Minibinder variants against a DUF192 domain-containing protein from Parcubacteria

The surface that the binder covers is mostly aromatic and nonpolar: a target strand and the loops around it present tyrosine, tryptophan, phenylalanine, leucine, valine and proline side chains. A target helix at one end adds acidic groups. The target is a DUF192 domain-containing protein from the Parcubacteria group, and the binder is a single chain of 82 residues. Structures and outcomes alike were computed, not measured: each binding call rests on how the interface scored in a predicted structure, and whether any design really binds is unknown.

Target sequence: MRGGNPTASSNLALSAQMKRLGFGIFVVIAGVATFSFYRTGLVRQPATGEFGGVSLRVEYATTEAEQERGLAGRNNIPGDYGMLFVFPSDGLYGFWMKDMLVPIDIFWLNAQGQVVSIASHVATSSYPNVFYPAVPARYVLETASGFAEAYSIATGTLLLLKIPPGVSK

Starting design: MEEELEDLLKVAKQMREFVIKYYKAQGKDPEELEKKFNEELKKIENEEDKKKAVKKFFKLRQKFEKALGQPIIIVRGLRLPK

A model of the two together, with the target as the first chain:
Amino acid sequence: MRGGNPTASSNLALSAQMKRLGFGIFVVIAGVATFSFYRTGLVRQPATGEFGGVSLRVEYATTEAEQERGLAGRNNIPGDYGMLFVFPSDGLYGFWMKDMLVPIDIFWLNAQGQVVSIASHVATSSYPNVFYPAVPARYVLETASGFAEAYSIATGTLLLLKIPPGVSK
Amino acid sequence: MEEELEDLLKVAKQMREFVIKYYKAQGKDPEELEKKFNEELKKIENEEDKKKAVKKFFKLRQKFEKALGQPIIIVRGLRLPK
């Protein structure tokens, strides 16, 4: 049963931190190529997606650090770009505009990639207000402000992704 | 400093409003839940130590999660003090 692995034992001594980091660790461990992913995220290729009939370049935010940064500090968000936040479980994920420099649209997606809630034209001045979905979500997509209106995104719209090898799970 | 605590209180009040609304949408009576959350919010309001206030906020968030049966996490959120 016990493999005598001191790394696993030692790292699990921080049980409270482990629960919060466990979701991030599970994402990394669940990837078969976790060792290569530790090297820099260089193996994490930008995805291409289709959303509202439009091609979308998608950058993933899967780690705590990536999700805490998000699009903060960016002066421009291209109209064919989105950041996809990936969570380990369904939840009521609140988003705010802390340290954001431009407005955005926020789309909450269920585990099937369908839109379940939308906050459009979210102003930077709305901080510290938090925007919540109406129902649990698994993913959140952030785009340039006005995307939902421009491409008629509504509840039920599907985000289609071309999933790179080694990140499908 | 004073702005950070004020922001924390605004976030806590917003989260309460969302939780109560979500609970009602499930067809449940939120009266007792609202009373409990208001008591905890008062403890945060009366807390002068920022680190202790943040800890109380995270405990309140855990109570919200229990009441909803779902995680509720603010992305780009406040962090627990060391």
């Amino acid at each position: 049963m016990r493999g005598g692995n001191p790394t696993a034992s030692s790292n699990l001594a921080l049980s409270a931190q482990m629960k919060r980091l466990g979701f991030g660790i599970f994402v990394v461990i669940a990837g078969v190529a976790t060792f290569s992913f530790y090297r820099t995220g260089l193996v994490r290729q930008p995805a291409t997606g289709e959303f509202g009939g439009v091609s979308l370049r998608v950058e993933y935010a899967t780690t705590e650090a990536e999700q805490e940064r998000g699009l903060a500090g960016r002066n421009n968000i291209p109209g064919d770009y989105g950041m996809l936040f990936v969570f380990p479980s369904d939840g009521l994920y609140g988003f705010w505009m802390k340290d954001m420099l431009v407005p955005i649209d926020i789309f909450w997606l269920n585990a099937q990639g369908q839109v379940v809630s939308i906050a459009s034209h979210v102003a930077t001045s709305s901080y510290p207000n938090v925007f919540y979905p109406a129902v649990p979500a698994r993913y959140v997509l952030e785009t340039a402000s006005g995307f939902a209106e421009a491409y008629s995104i509504a509840t039920g719209t599907l985000l289609l992704l071309k999933i790179p090898p080694g990140v499908s799970k | 400093m004073e702005e950070e605590l004020e922001d924390l209180l605004k976030v806590a009040k917003q989260m309460r409003e969302f939780v109560i609304k979500y609970y009602k949408a499930q067809g449940k009576d939120p009266e007792e839940l609202e009373k409990k959350f208001n008591e905890e919010l008062k403890k945060i309001e009366n807390e002068e130590d920022k680190k202790k206030a943040v800890k109380k906020f995270f405990k309140l968030r855990q109570k919200f999660e229990k009441a909803l049966g779902q995680p509720i996490i603010i992305v780009r959120g406040l962090r627990l003090p060391k």

The starting design met the target with its first helix and a short strand near its C-terminus. On the helix, the binder's V11 lay against the target's W96 and V130, Q14 hydrogen-bonded to N129 and to the backbone of V130, F18 sat on L92 and Y132, and Y22 reached L92. In the strand region, the binder's P71 and I73 paired backbone to backbone with the target's L92 and G94, while I72 and I74 covered Y132, W96 and V130. The binder's V75 entered a pocket lined by the target's Q67, F85, F87 and F95. Beyond it, binder R76 and R79 formed salt bridges with target E142 and E68. This design was the first parent. Each variant below was built on the parent of the moment, which changed only when a variant was favored over it.

The first variant carried F18L, in the middle of the binder's first helix. It was strongly disfavored by the calculation, and the parent stayed as it was. F18 had lain against the target's L92 and Y132; with leucine, the model no longer placed the residue reliably. Leucine is nonpolar too but has no aromatic ring, which probably matters beside a tyrosine.

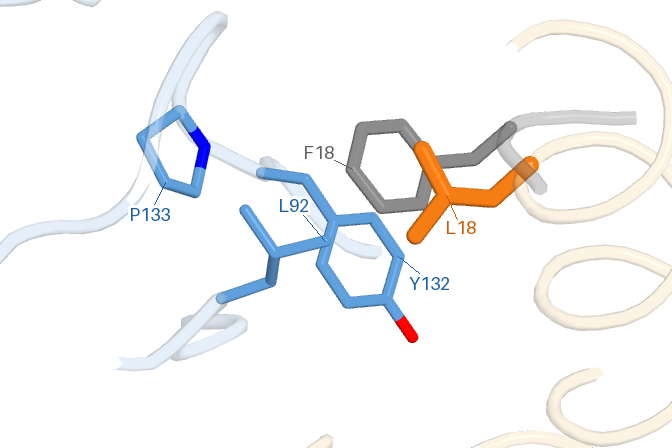
Close-up of F18L, with the old side chain in gray, the new one in orange and the target's L92, Y132 and P133 in blue. Dashes in these pictures mark polar contacts in a single prediction; only those that persist from model to model count as bonds in the text.

Next came R76K, in the loop after the binder's strand. The variant was a poorer predicted binder, so R76 was kept. The arginine had touched the target's E68 and M100, bonded with W96 through both its backbone and its side chain, and formed a salt bridge with E142. Lysine kept only the contact with E68. Both residues are positively charged, so charge alone did not seem to be enough. The binder also shifted in its predicted position, and its I74 lost W96 and V130, so the loss cannot be pinned on this side chain alone.

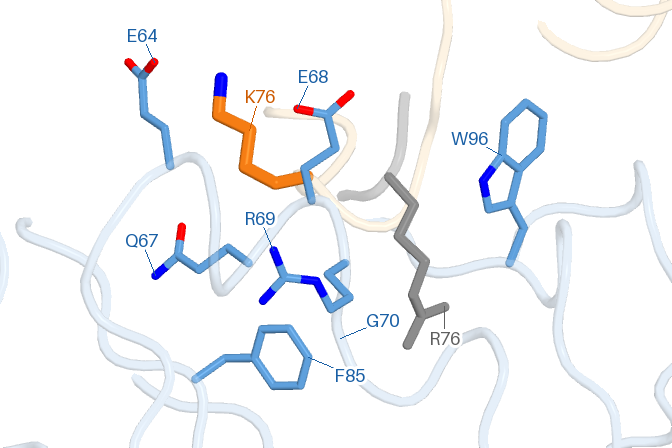
Close-up of R76K, with the target's E64, Q67, E68, R69, G70, F85 and W96.

F18Y returned to the middle of the helix with a different aromatic residue. It was a predicted gain, and the variant became the new parent. Y18 kept the contacts with the target's L92 and Y132 and added a side-chain hydrogen bond to the backbone of P133. The likely benefit is the hydroxyl, which gives a polar partner to a backbone group while the ring stays in place. Elsewhere, binder I72 gained L92 and V75 gained Y93, though V75 lost its backbone hydrogen bond to W96.

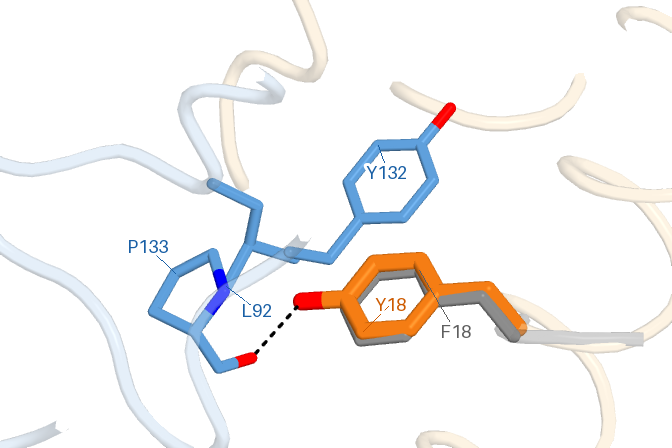
Close-up of F18Y, with the target's L92, Y132 and P133.

On this new parent, Q70I replaced a polar residue in the loop just before the binder's strand. The calculation favored it, and I70 was carried forward. Q70 had rested on the target's L92 and P136. Isoleucine held both and also met D90 and G91, while the binder's Y22 gained a contact with P136. A nonpolar side chain probably suits the leucine and proline here better than an amide does.

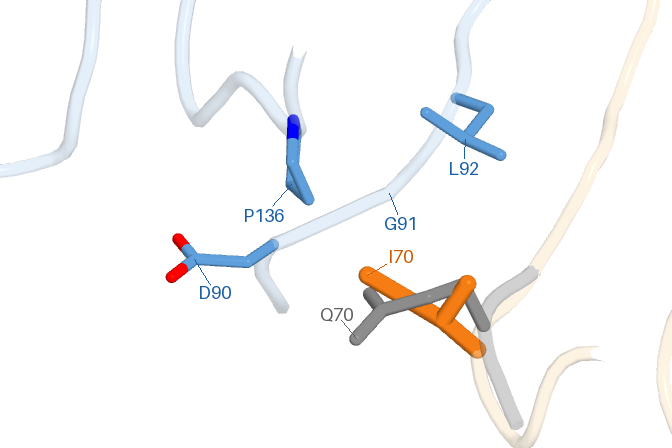
Close-up of Q70I, with the target's D90, G91, L92 and P136.

L78F changed a loop residue close to the binder's C-terminus. This was again a better predicted binder, and it became the parent. L78 had made only marginal contact with the target's W96, whereas F78 lay firmly against it. The larger, aromatic side chain plausibly makes a better partner for tryptophan. The gain came even though binder V75 lost Y93 and binder R76 lost its salt bridge with E142.

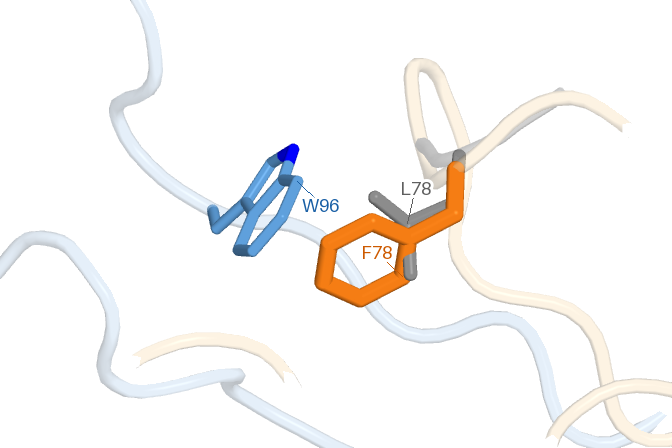
Close-up of L78F, with the target's W96.

M15E put a negative charge on the binder's first helix. The result was a large predicted loss, and M15 stayed. The methionine had lain against the target's Y132; the glutamate hydrogen-bonded to that same tyrosine instead. Even so, a charged group is probably a poor fit for this largely nonpolar, aromatic spot. Binder I72 also lost its contact with Y132, while the salt bridge between binder R76 and target E142 returned without rescuing the variant.

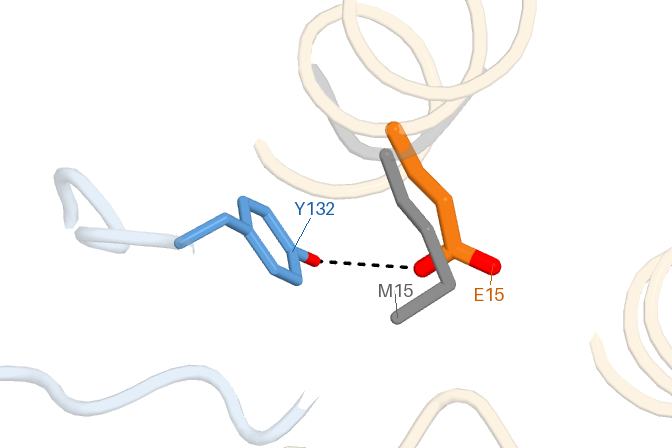
Close-up of M15E, with the target's Y132.

With Y18S, the tyrosine gained earlier gave way to a small polar residue. The calculation disfavored this variant by a wide margin, and the parent was unchanged. Y18 had contacted the target's L92 and Y132 and hydrogen-bonded to the backbone of P133; S18 kept only Y132. Serine also has a hydroxyl, but it lacks the ring and the bulk, which is the likely reason for the loss. Binder I70 let go of D90 as well.

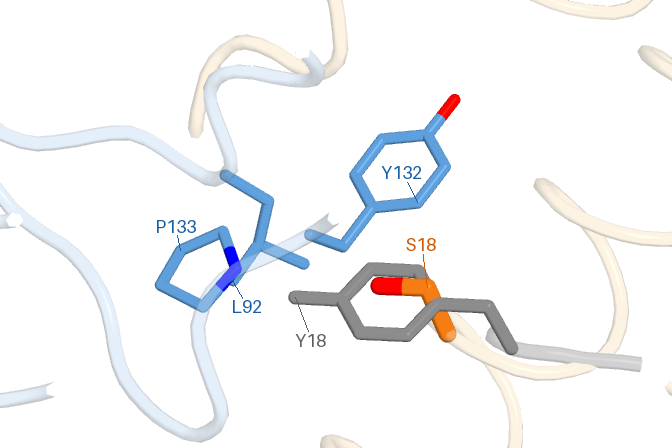
Close-up of Y18S, with the target's L92, Y132 and P133.

E3K reversed a charge near the binder's N-terminus. It was predicted to bind about as well as the parent, and it was not carried forward. Neither E3 nor K3 made a lasting contact with the target, which fits the lack of effect: a charge this far from the interface probably has little to act on.

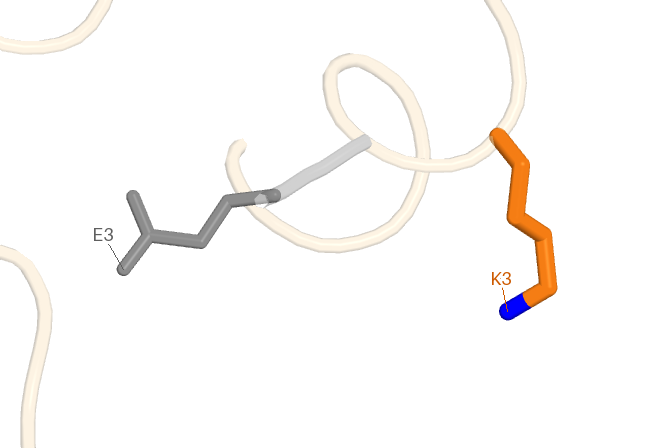
Close-up of E3K, with the old binder laid onto the new pose and no target residue close enough to be drawn.

Q14R placed a positive charge on the helix face that meets the target's N129 and V130. The variant was a much poorer predicted binder, and Q14 remained. Glutamine had touched both target residues and hydrogen-bonded to the backbone of V130. Arginine kept that bond and the contact with V130, and bonded to N129 as well. The local contacts therefore do not explain the loss. The added charge may be unwelcome here, and binder M15 also lost Y132.

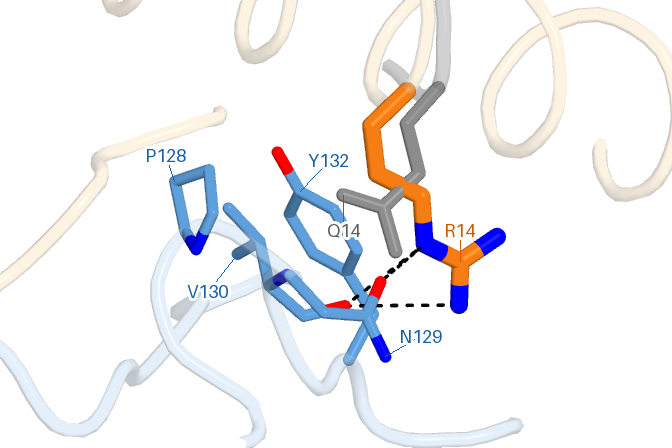
Close-up of Q14R, with the target's P128, N129, V130 and Y132.

Q14K tested the other long, positively charged side chain at the same position. It too was a large predicted loss, leaving the parent in place. The contacts of Q14 with the target's N129 and V130 had no dependable replacement, because the model did not settle on a position for K14. Taken with arginine, this suggests that a positive charge suits the site less well than a neutral amide.

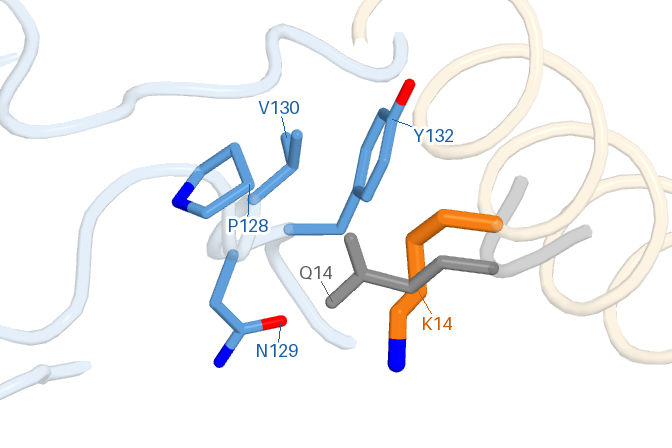
Close-up of Q14K, with the target's P128, N129, V130 and Y132.

Y18I offered a branched, nonpolar side chain in place of the tyrosine. It was disfavored by the calculation, and Y18 was retained. I18 still touched the target's Y132 but lost L92 and the hydrogen bond to the backbone of P133. Isoleucine has neither a ring nor a polar group, so it probably could not make up for either. Binder Q14 gained Y132, while M15 lost it and I70 lost D90.

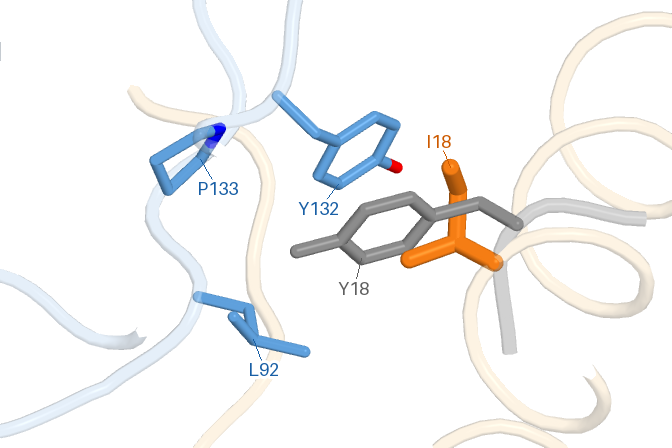
Close-up of Y18I, with the target's L92, Y132 and P133.

M15A trimmed the methionine to a methyl group. The calculation saw little difference, and the parent stood. M15 had lain against the target's Y132, and A15 only grazed it, so this contact seems to contribute little. Unlike glutamate, alanine is nonpolar, which may be why it was tolerated.

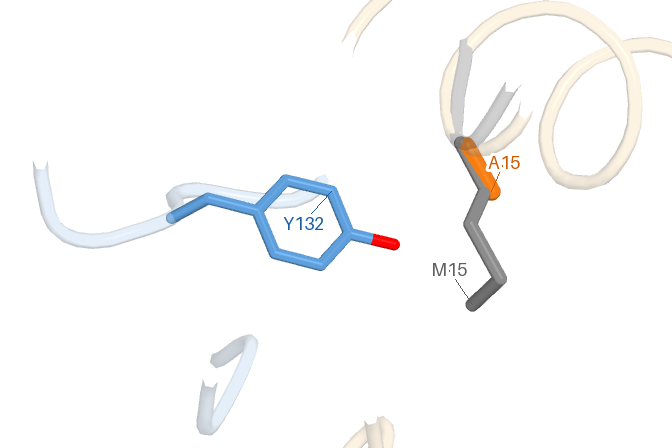
Close-up of M15A, with the target's Y132.

I70S brought a small polar residue to the loop before the strand. This was a far poorer predicted binder, and I70 stayed. Isoleucine had covered the target's D90, G91, L92 and P136; serine reached only L92. Losing nonpolar bulk is the probable cause. New contacts elsewhere, including one from binder D7 to Y127 and the salt bridge from binder R76 to E142, did not offset it.

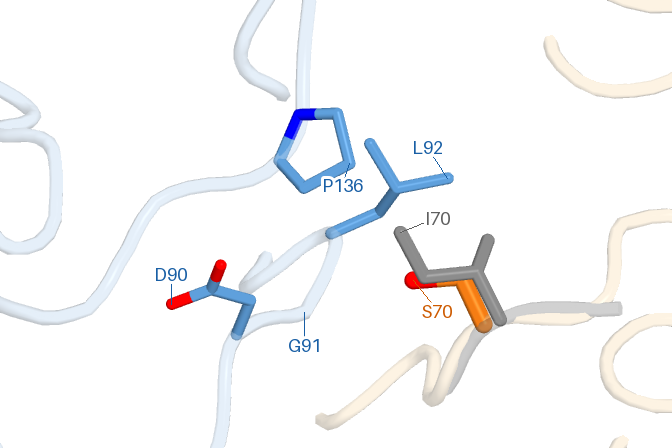
Close-up of I70S, with the old binder laid onto the new pose and the target's D90, G91, L92 and P136.

Y18L tried leucine in the helix again, this time on the improved parent. The predicted loss was large, and the parent did not change. L18 kept the contacts with the target's L92 and Y132 but not the hydrogen bond to the backbone of P133. A nonpolar side chain without a ring again appears to be a weak substitute. Binder M15 also lost Y132, and I70 lost D90 and G91.

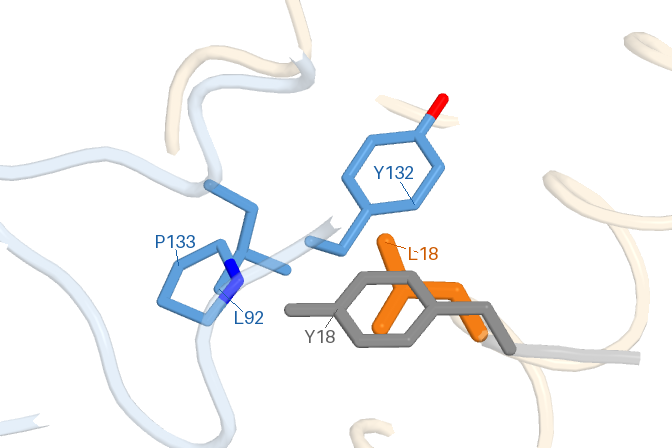
Close-up of Y18L, with the target's L92, Y132 and P133.

I73V shortened a side chain in the binder's strand. The variant came out roughly level with the parent and was not adopted. Both residues kept the backbone hydrogen bonds with the target's L92 and G94, and only the side-chain contact with Y93 disappeared. Valine is slightly smaller but equally nonpolar, so a small effect is unsurprising.

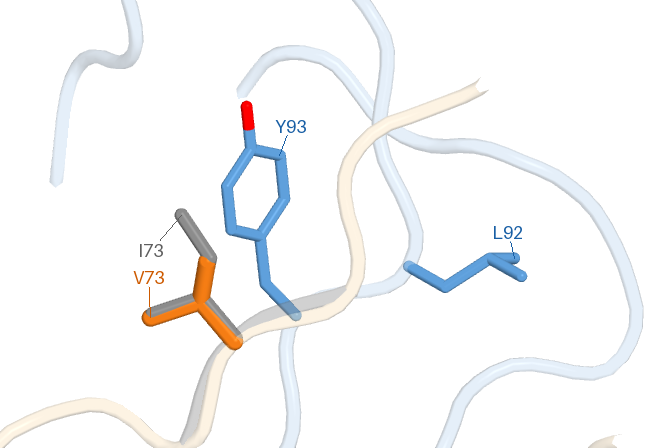
Close-up of I73V, with the target's L92 and Y93.

R76I removed the positive charge from the loop after the strand. It was heavily disfavored by the calculation, and R76 was kept. In the current parent, R76 touched the target's Q67 and E68 and bonded with W96 through both backbone and side chain. I76 kept the backbone bond and lay against F95 and W96, but lost Q67 and E68. A nonpolar group probably cannot replace a positive charge beside a glutamate. Binder M15 and I72 both lost Y132 too.

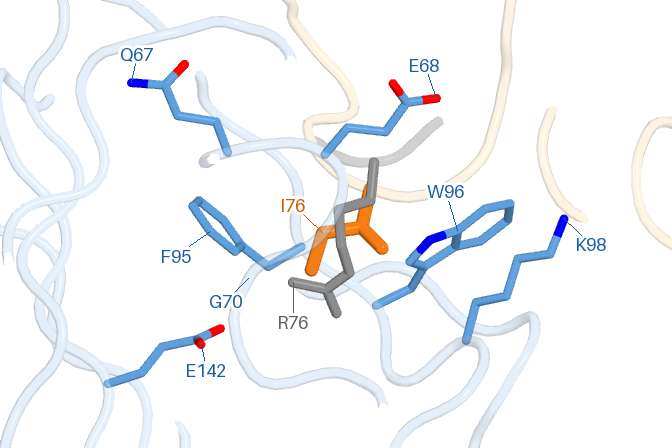
Close-up of R76I, with the target's Q67, E68, G70, F95, W96, K98 and E142.

G77A added a single methyl group between the binder's R76 and F78. It was a predicted loss, and the glycine remained. Both G77 and A77 only brushed the target's W96, and no other contact changed, so the contacts do not explain the result.

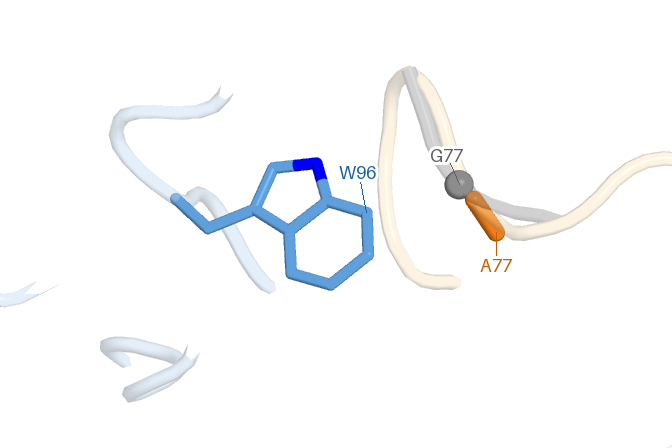
Close-up of G77A, with the target's W96.

That was the last variant. The best design overall was the parent carrying F18Y/Q70I/L78F, a far better predicted binder than the starting design. Each of the three replacements had been favored when it was added on its own to the parent of the time.

Final design: MEEELEDLLKVAKQMREYVIKYYKAQGKDPEELEKKFNEELKKIENEEDKKKAVKKFFKLRQKFEKALGIPIIIVRGFRLPK

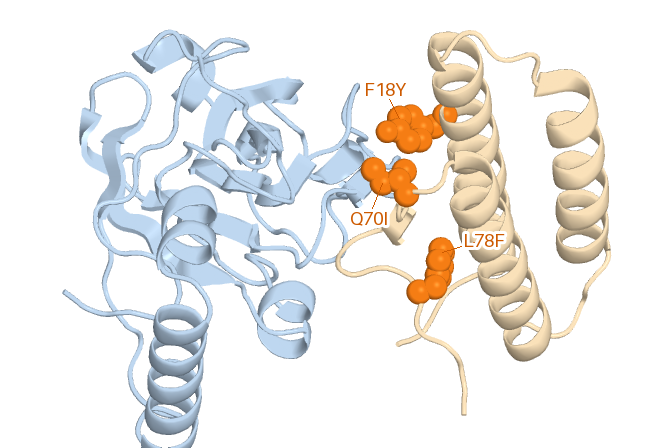
The whole final complex, with the target in pale blue, the binder in pale orange and the side chains that differ from the start as orange spheres.

What the predictions favor against this target is a nonpolar, partly aromatic surface with a few well-placed polar groups. Binder position 18 carries much of the interface. It wants an aromatic ring against the target's L92 and Y132, preferably with a hydroxyl that can bond to the backbone of P133; leucine, isoleucine and serine all fell short. Position 70 favors a nonpolar side chain of some size over the target's L92 and P136, with isoleucine ahead of both glutamine and serine. At position 78, phenylalanine against the target's W96 was favored over leucine, the only alternative tried.

Position 76 wants arginine, near the target's E68 and W96. Lysine was poorer and isoleucine much poorer, although the binder's shift in the lysine variant leaves some doubt about why. Position 14 favors a neutral glutamine by the target's N129 and V130, and positive charges there are best avoided, even when the hydrogen bonds appear to survive. Position 15 tolerates methionine or alanine beside Y132, but not glutamate. In the strand, isoleucine and valine serve about equally at position 73, where the backbone pairing with L92 and G94 persisted with both. Glycine is the safer choice at position 77, for reasons the contacts do not show.

A contact gained is not a gain in predicted binding. The salt bridge between the binder's R76 and the target's E142 reappeared in several strongly disfavored variants and was absent from the best design, so it is a poor guide on its own.